# A nanobody interface with an RlpA-like double-psi beta-barrel protein

The target was an RlpA-like protein double-psi beta-barrel domain-containing protein from Agaricomycetes.

Target sequence: MYALNAFFLFFVSMLVSGYAAPIRGGTGEATYYATGLGACGGVSHNTDFIVAVSLPIFNGFPGAGKNSNKNPICGKKLTAHYQGKDVTVTVVDSCPGCAKNDIDLSPSAFEKLAPLGKGRLSGVKWTLG

Starting nanobody, numbered sequentially along its chain: QVQLQESGGGLVQPGGSLRLSCAASGRLSSIYSASWFRQAPGKEREFVAVADWYRNSTFYADSVQGRFTVSRDDAKNTVYLQMNSLKPEDTAVYYCAIGFNGGGGAAPDYWGQGTQVTVSA

In silico complex, binder last:
Amino acid sequence: MYALNAFFLFFVSMLVSGYAAPIRGGTGEATYYATGLGACGGVSHNTDFIVAVSLPIFNGFPGAGKNSNKNPICGKKLTAHYQGKDVTVTVVDSCPGCAKNDIDLSPSAFEKLAPLGKGRLSGVKWTLG
Amino acid sequence: QVQLQESGGGLVQPGGSLRLSCAASGRLSSIYSASWFRQAPGKEREFVAVADWYRNSTFYADSVQGRFTVSRDDAKNTVYLQMNSLKPEDTAVYYCAIGFNGGGGAAPDYWGQGTQVTVSA
């Protein structure tokens, strides 16, 4: 009984640690911006569901190199959570003015979390992948 | 901390123009973005415009597109809202926000006192 329980708990802990949710996530502030040409090389429109992440997240992503258009983070999905609301967006850009865990959303994506008149949201949790 | 002071509001006839200023003081880094909001009596605050100078792009509310322009003078730590072809429905208190350390163009944690714009015949 105890040996099986200990082994099972250890296995579950390893599985959660090794195979659990997306590699990166954070809690920070969310804003929105006027979209255009992004660091990933595409042009986004304000009605698209996209996000810019901070330079530490963008430039620190495994496989990031000199060509930002080829950064493996480009095209990854990010899900943001705010006060019981969620939005899933595509990473297309970097945000030099963002703190590490802040995200900068397209206006349409921000509106899924709060009215544009709010401007800035605190306590936004997000996961990448 | 940053303090923002709006100015340049006033009474103007329909079709007229005004230029609002938003001067920033305090602990400043480079201005990456700026935004304008407005609130008319009995209404919720609404978005007017945002400029992102890192991306060289702008986004305007549909109601002001083509009539309003956001600009900056980074040396003076000042952003502007040029308002042309003003309409009575533009009557509101206008507030600015400047993006320094938190990313995007949307409002930081503090708002100025606003500047009143009144458009009437």

All structures and outcomes here came from computational prediction, and none was measured.

## CDR2 and the target loop around Ala34

The first mutant carried Phe59→Asn in the binder's CDR2, which was predicted to make binding much weaker than in the starting baseline. Phe59 had rested against target Ala34, Asn46, Pro107 and Leu116, whereas the mutant could not be placed reliably. A small polar amide was probably a poor substitute on this largely nonpolar patch.

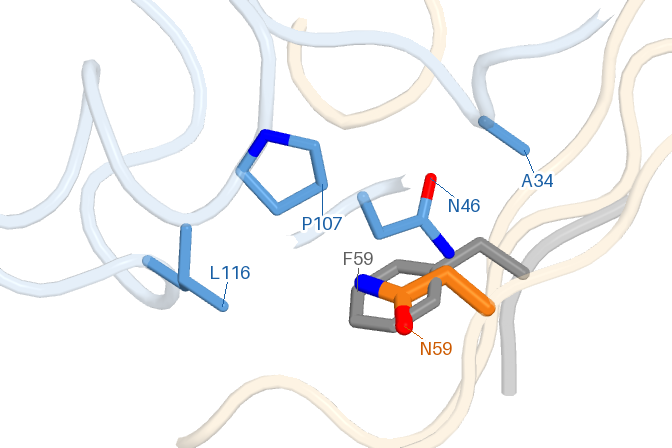
Phe59→Asn beside target Ala34, Asn46, Pro107 and Leu116, with the old side chain gray, the new one orange and target residues blue. Here and below, any dashes link polar atoms that lie close in one sampled model; the discussion ignores those that don't recur across predictions.

In silico, Ser57→Gln lowered affinity sharply. Binder Ser57 had lain against target Ala34 and hydrogen-bonded to its backbone. With glutamine, no dependable complex emerged, suggesting that a longer side chain could not substitute for the short hydroxyl.

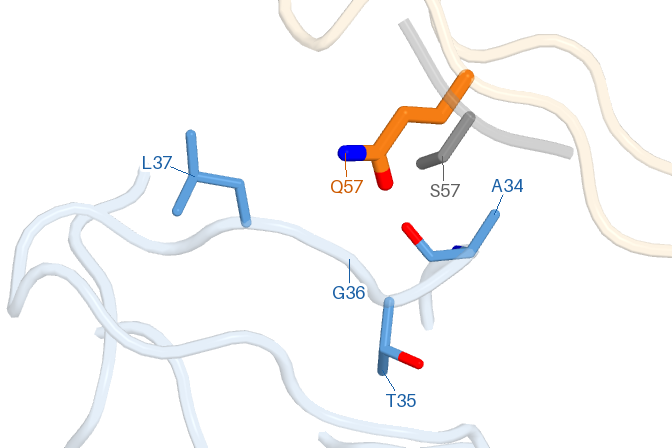
Ser57→Gln near target Ala34, Thr35, Gly36 and Leu37.

The mutant combining Tyr32→Met, Arg55→Gly and Gly102→Phe was classed as strongly affinity-reducing by prediction. Binder Tyr32, in CDR1, had made no steady contact, and binder Gly102, in CDR3, had shared a backbone hydrogen bond with target Gly97. Arg55, in CDR2, had leaned on target Tyr33, formed salt bridges with Asp93 and Asp104, and hydrogen-bonded to the Ser94 backbone. The mutant's position was uncertain. Removing the arginine was a plausible cause, but it was not tested alone.

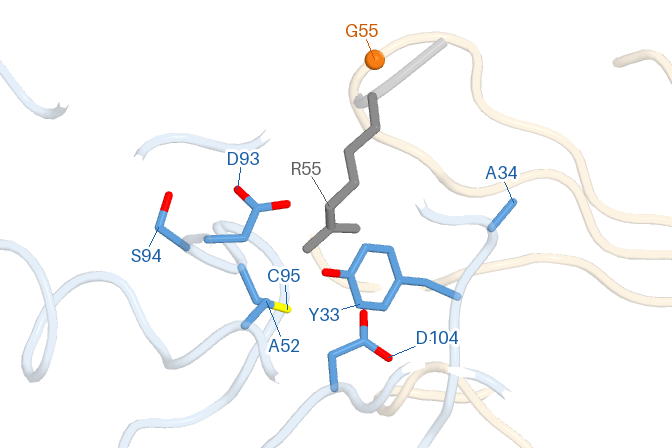
Arg55→Gly, overlaid on the baseline pose, with target Tyr33, Asp93, Ser94 and Asp104.

## CDR3 and the surface from target Gly97 to Arg120

As a result of Gly99→Asn, Asn101→Gly and Ala107→Asp, all in CDR3, predicted affinity was lost. On the binder, Asn99 and Asp107 only grazed target Arg120, so the new acid gained no salt bridge. Position 101 had brushed target Gly97, Cys98 and Asp102 but now reached only Gly97, and binder Ala106 lost its packing against target Gly119. These modest changes singled out no one mutation.

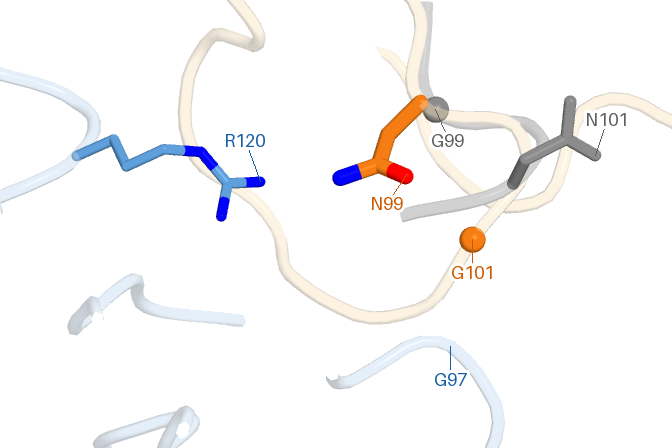
Asn101→Gly and Gly99→Asn near target Gly97 and Arg120, with the old binder overlaid on the new pose.

Adding Tyr32→Asn, Asp52→Asn and Gly104→Arg to the binder was predicted to make binding tighter, and this mutant became the baseline. Binder position 32 still had no steady contact. In CDR2, Asp52 had sat near the like-charged target Asp104, whereas neutral Asn52 settled against target Ala34. Gly104 had only skimmed the surface, but Arg104 formed salt bridges with target Glu29 and Asp102 and lay along Cys95, Gly97 and Cys98, despite the nearby positive Arg120.

Elsewhere, binder Asp109 gained a salt bridge to target Arg120, the Gly105 backbone bonded to target Asp104, and Ala107 replaced Ala106 against target Gly119. Binder Tyr54 lost its packing with target Pro96. Better charge matching probably helped, although the mutations' shares could not be separated.

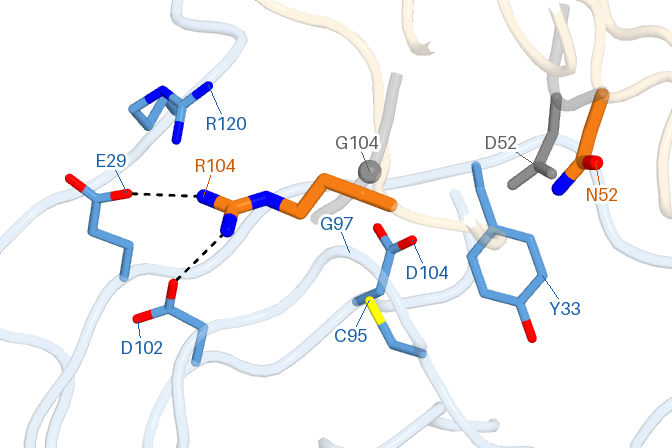
Gly104→Arg and Asp52→Asn with target Glu29, Tyr33, Cys95, Gly97, Asp102, Asp104 and Arg120.

In silico, Gly105→Asp reduced affinity greatly relative to this baseline. The glycine's backbone had hydrogen-bonded to target Asp104. The aspartate instead met target Tyr33 and bonded to the Ala34 backbone, while binder Ser57 lost its own bond to Ala34. An added acid near target Asp104, or reduced backbone freedom, may have outweighed the new contacts.

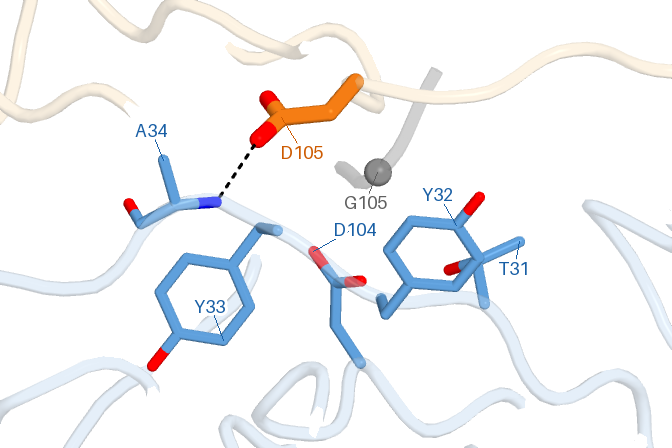
Gly105→Asp among target Thr31, Tyr32, Tyr33, Ala34 and Asp104.

Prediction placed the mutant with Phe59→Leu, Gly103→Asp and Ala106→Tyr among the strongly affinity-reducing. Binder Leu59 kept target Asn46 and Pro107 but let go of Ala34 and Leu116. In CDR3, Asp103 merely brushed target Gly97, and Tyr106 engaged target Tyr32 as faintly as alanine had. The binder also lost the Arg104 salt bridge to target Glu29, the Gly105 bond to target Asp104 and the Ser57 bond to target Ala34. Larger side chains may have displaced CDR3, so leucine could not be judged alone.

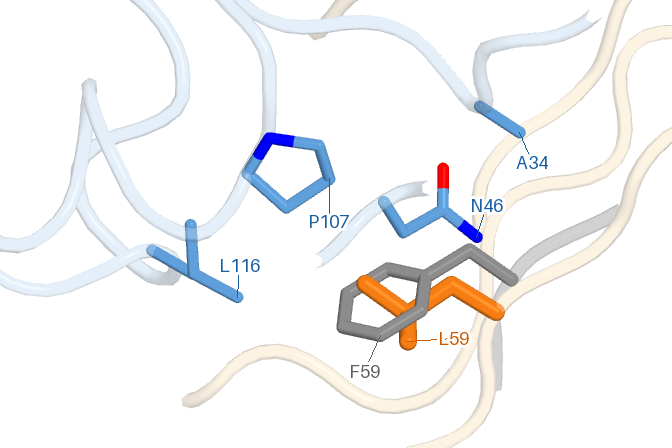
Phe59→Leu beside target Ala34, Asn46, Pro107 and Leu116.

## Binder positions 55 and 57 and the target's Tyr33 loop

With Arg55→Tyr, much of the predicted affinity was lost. In the baseline, the arginine lay on target Tyr33, bonded to the Leu37 and Ser94 backbones, and paired with Asp93. Tyrosine kept the Tyr33 contact and Leu37 bond and added packing against Gly36 and Leu37, but it offered Asp93 only a neutral hydrogen bond and missed Ser94. Binder Arg104 also slipped off target Gly97. Extra packing apparently could not replace the arginine's charge and hydrogen bonding.

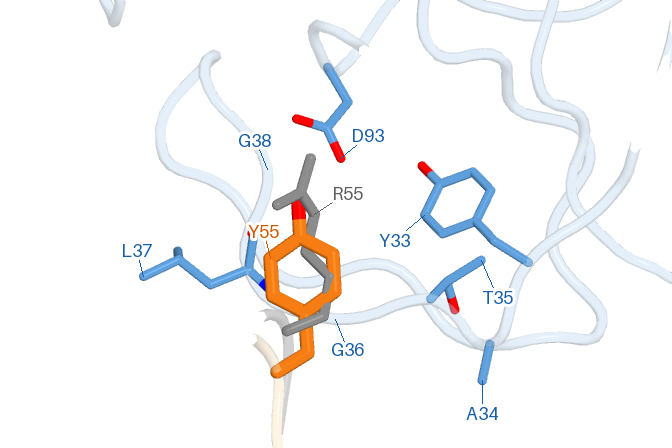
Arg55→Tyr with target Tyr33, Gly36, Leu37 and Asp93.

Introducing Arg55→Ile, Asn101→Gly and Asp109→Ser was expected to weaken binding greatly. Binder Ile55 touched target Thr35 and Gly36 but retained none of the arginine's interactions. Gly101 lost a faint contact with target Gly97, and Ser109 only grazed target Arg120. Losing salt bridges in both CDR2 and CDR3 was a likely explanation, with the relative costs unknown.

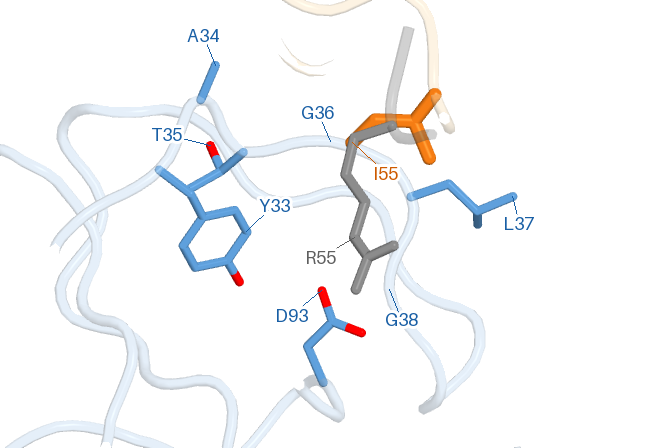
Arg55→Ile with target Tyr33, Thr35, Gly36 and Asp93.

In silico, Ser57→Asp caused a large drop in affinity. The binder's serine had hydrogen-bonded to the backbones of target Ala34 and Thr35, and the mutant yielded no trustworthy pose. Aspartate is bulkier, charged and normally unable to donate a side-chain hydrogen bond. Together with the glutamine result, this suggested a snug site suited to a small hydroxyl.

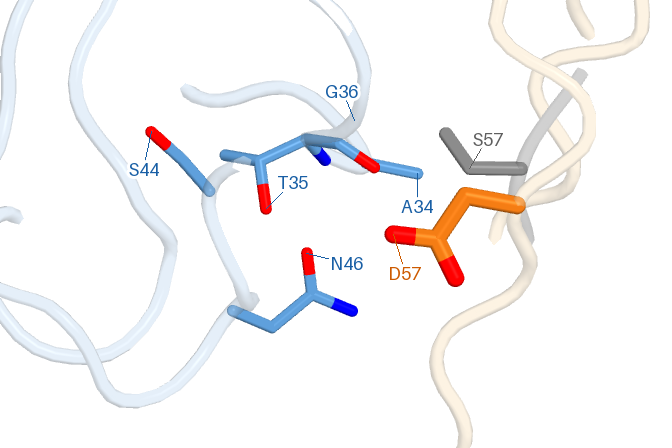
Ser57→Asp near target Ala34, Thr35, Gly36, Ser44 and Asn46.

## Contacts with target Arg120, Pro107 and their neighbors

The CDR3 mutant with Gly102→Ser, Pro108→Gly and Asp109→Asn was classed as affinity-reducing in the model. Binder Ser102 skimmed target Pro96 and Gly97 as glycine had. Where proline had hardly met target Arg120, Gly108 bonded to it through the backbone, but Asn109 gave up the salt bridge. Gains elsewhere included a bond from binder Arg45 to the target Lys118 backbone. The missing charge or a looser loop may have outweighed them.

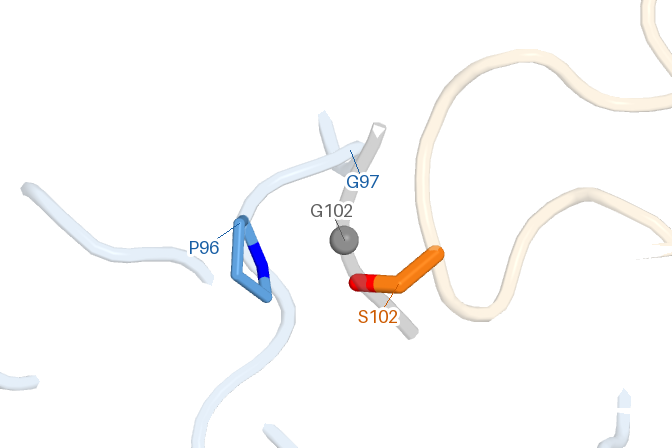
Gly102→Ser beside target Pro96 and Gly97.

As a result of Phe59→Met, predicted affinity was gained, and the mutation was carried into a new baseline. Methionine kept target Asn46 and Pro107 while giving up Ala34 and Leu116. Binder Asn101 came to rest against target Gly97, and Ser57 lost its bond to target Ala34, so that loss alone was unlikely to explain earlier setbacks. A flexible nonpolar chain may have fitted more easily than the ring. However, leucine had reached the same partners, and the contacts did not clearly explain the gain.

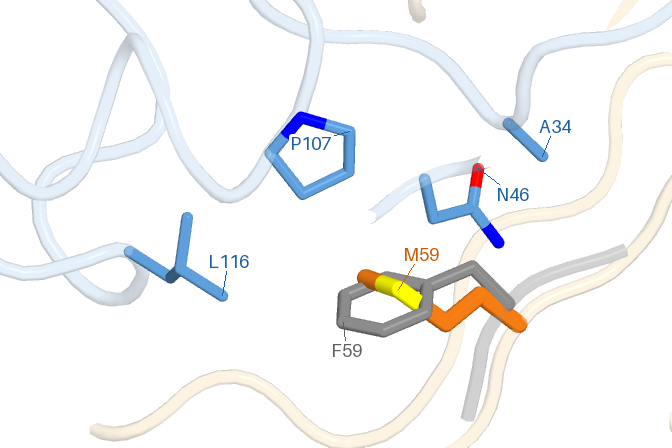
Phe59→Met beside target Ala34, Asn46, Pro107 and Leu116.

Adding Arg55→Lys, Ser57→Val and Asp109→Ser should, by prediction, have left binding far weaker than in the Met59 baseline. The original binder residues had supplied salt bridges to target Asp93 and Arg120 and hydrogen bonds to the Ser94 and Thr35 backbones. No reliable complex was obtained. Lysine kept the charge without arginine's broad hydrogen-bonding group, valine lacked the hydroxyl, and Ser109 lacked the acid, so any of them could have contributed.

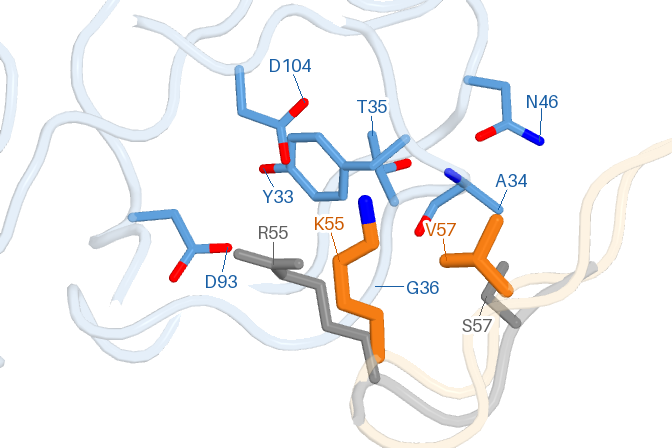
Arg55→Lys and Ser57→Val, overlaid on the baseline pose, with target Tyr33, Ala34, Thr35 and Asp93.

In silico, Asn52→Pro, Pro108→Asp and Asp109→Glu together lowered affinity steeply. Binder Asn52 had lightly touched target Tyr33 and Ala34, Pro108 had grazed target Arg120, and Asp109 had paired with that arginine. The mutant's placement was unresolved. Adding one proline and removing another may have reshaped both loops, which left the effect of glutamate unknown.

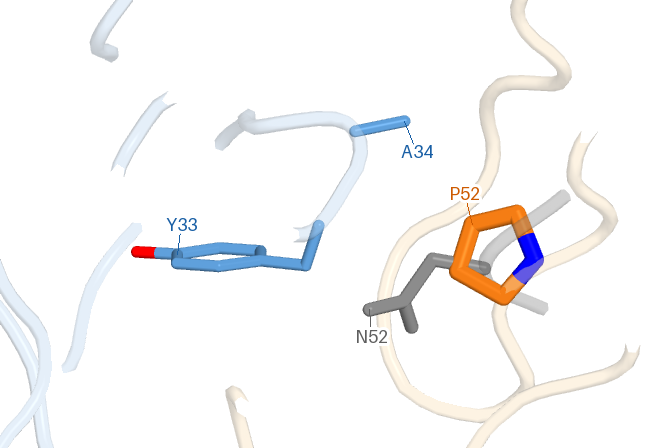
Asn52→Pro, overlaid on the baseline pose, near target Tyr33 and Ala34.

## Binder positions 104 and 108 in CDR3

The Arg104→Gln mutant was computed to be strongly affinity-reducing. The binder's arginine had paired with target Glu29 and Asp102. Glutamine lost those salt bridges, lying instead against target Tyr33, Cys95 and Asp104 and bonding to the Ser94 backbone. Binder Asn101, Gly105 and Ala107 also lost contacts, and Asp109 drew near the like-charged target Glu29. This single mutation suggested that the arginine both matched the local acids and held CDR3 in place.

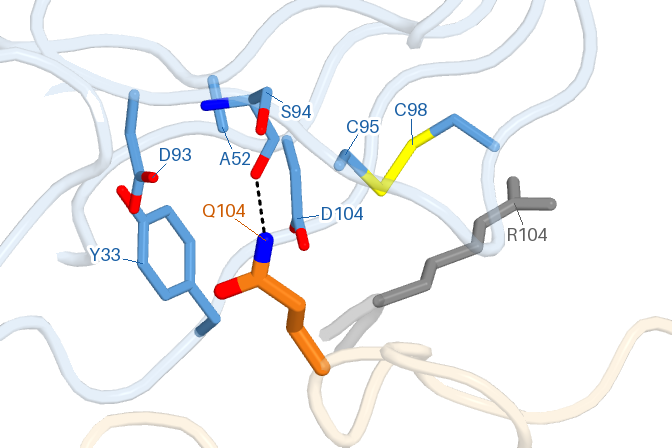
Arg104→Gln with target Tyr33, Ser94, Cys95, Cys98 and Asp104.

With Pro108→Ala, predicted affinity fell a long way. The binder's proline had scarcely reached target Arg120, while alanine bonded to it through the backbone. Binder Arg45 gained bonds to the target Gly117 and Lys118 backbones, and Arg55 to that of Leu37, although Asn101 no longer packed against target Gly97. The contacts did not account for so large a loss. Proline may have stiffened the loop usefully, consistent with the glycine and aspartate mutants.

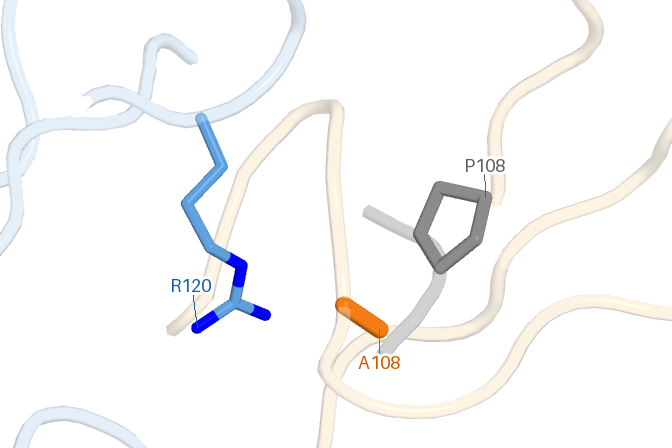
Pro108→Ala near target Arg120, with the old binder overlaid on the new pose.

## The whole interface

The best design carried Tyr32→Asn, Asp52→Asn, Phe59→Met and Gly104→Arg. It was predicted to bind far better than the starting nanobody, with a confidently modelled interface.

Final sequence: QVQLQESGGGLVQPGGSLRLSCAASGRLSSINSASWFRQAPGKEREFVAVANWYRNSTMYADSVQGRFTVSRDDAKNTVYLQMNSLKPEDTAVYYCAIGFNGGRGAAPDYWGQGTQVTVSA

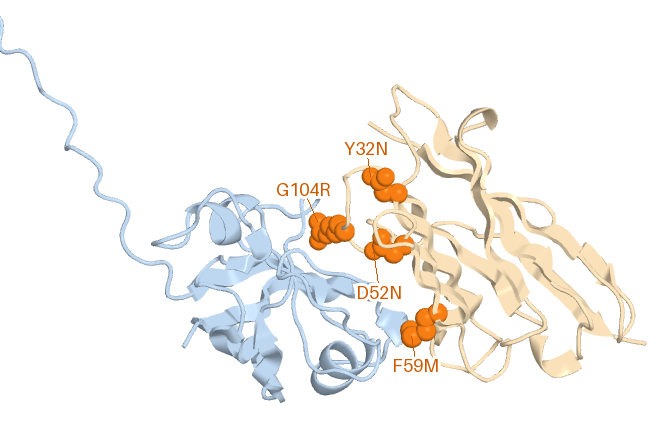
The final complex, with the target pale blue, the binder pale orange and side chains that differ from the start as orange spheres.

The predictions favored a binder that matched the target's charges: Arg55 facing target Asp93, Arg104 facing target Glu29 and Asp102, and Asp109 facing target Arg120. Single mutations supported both arginines, while the case for Asp109, and for neutral Asn52, rested on combined mutants.

They also favored a small hydroxyl at binder position 57 against target Ala34 and Thr35, flexible nonpolar methionine at 59 against target Asn46 and Pro107, glycine at 105 near target Asp104, and proline at 108. The binder's framework residues Phe37 and Phe47, never varied, covered target Gly117 and Gly119, and target Tyr32 and Leu116, respectively.

The changes to avoid, on these predictions, were neutralizing either arginine, enlarging Ser57, placing a small polar residue at 59 or an acid at 105, and replacing Pro108, even when the replacement added hydrogen bonds.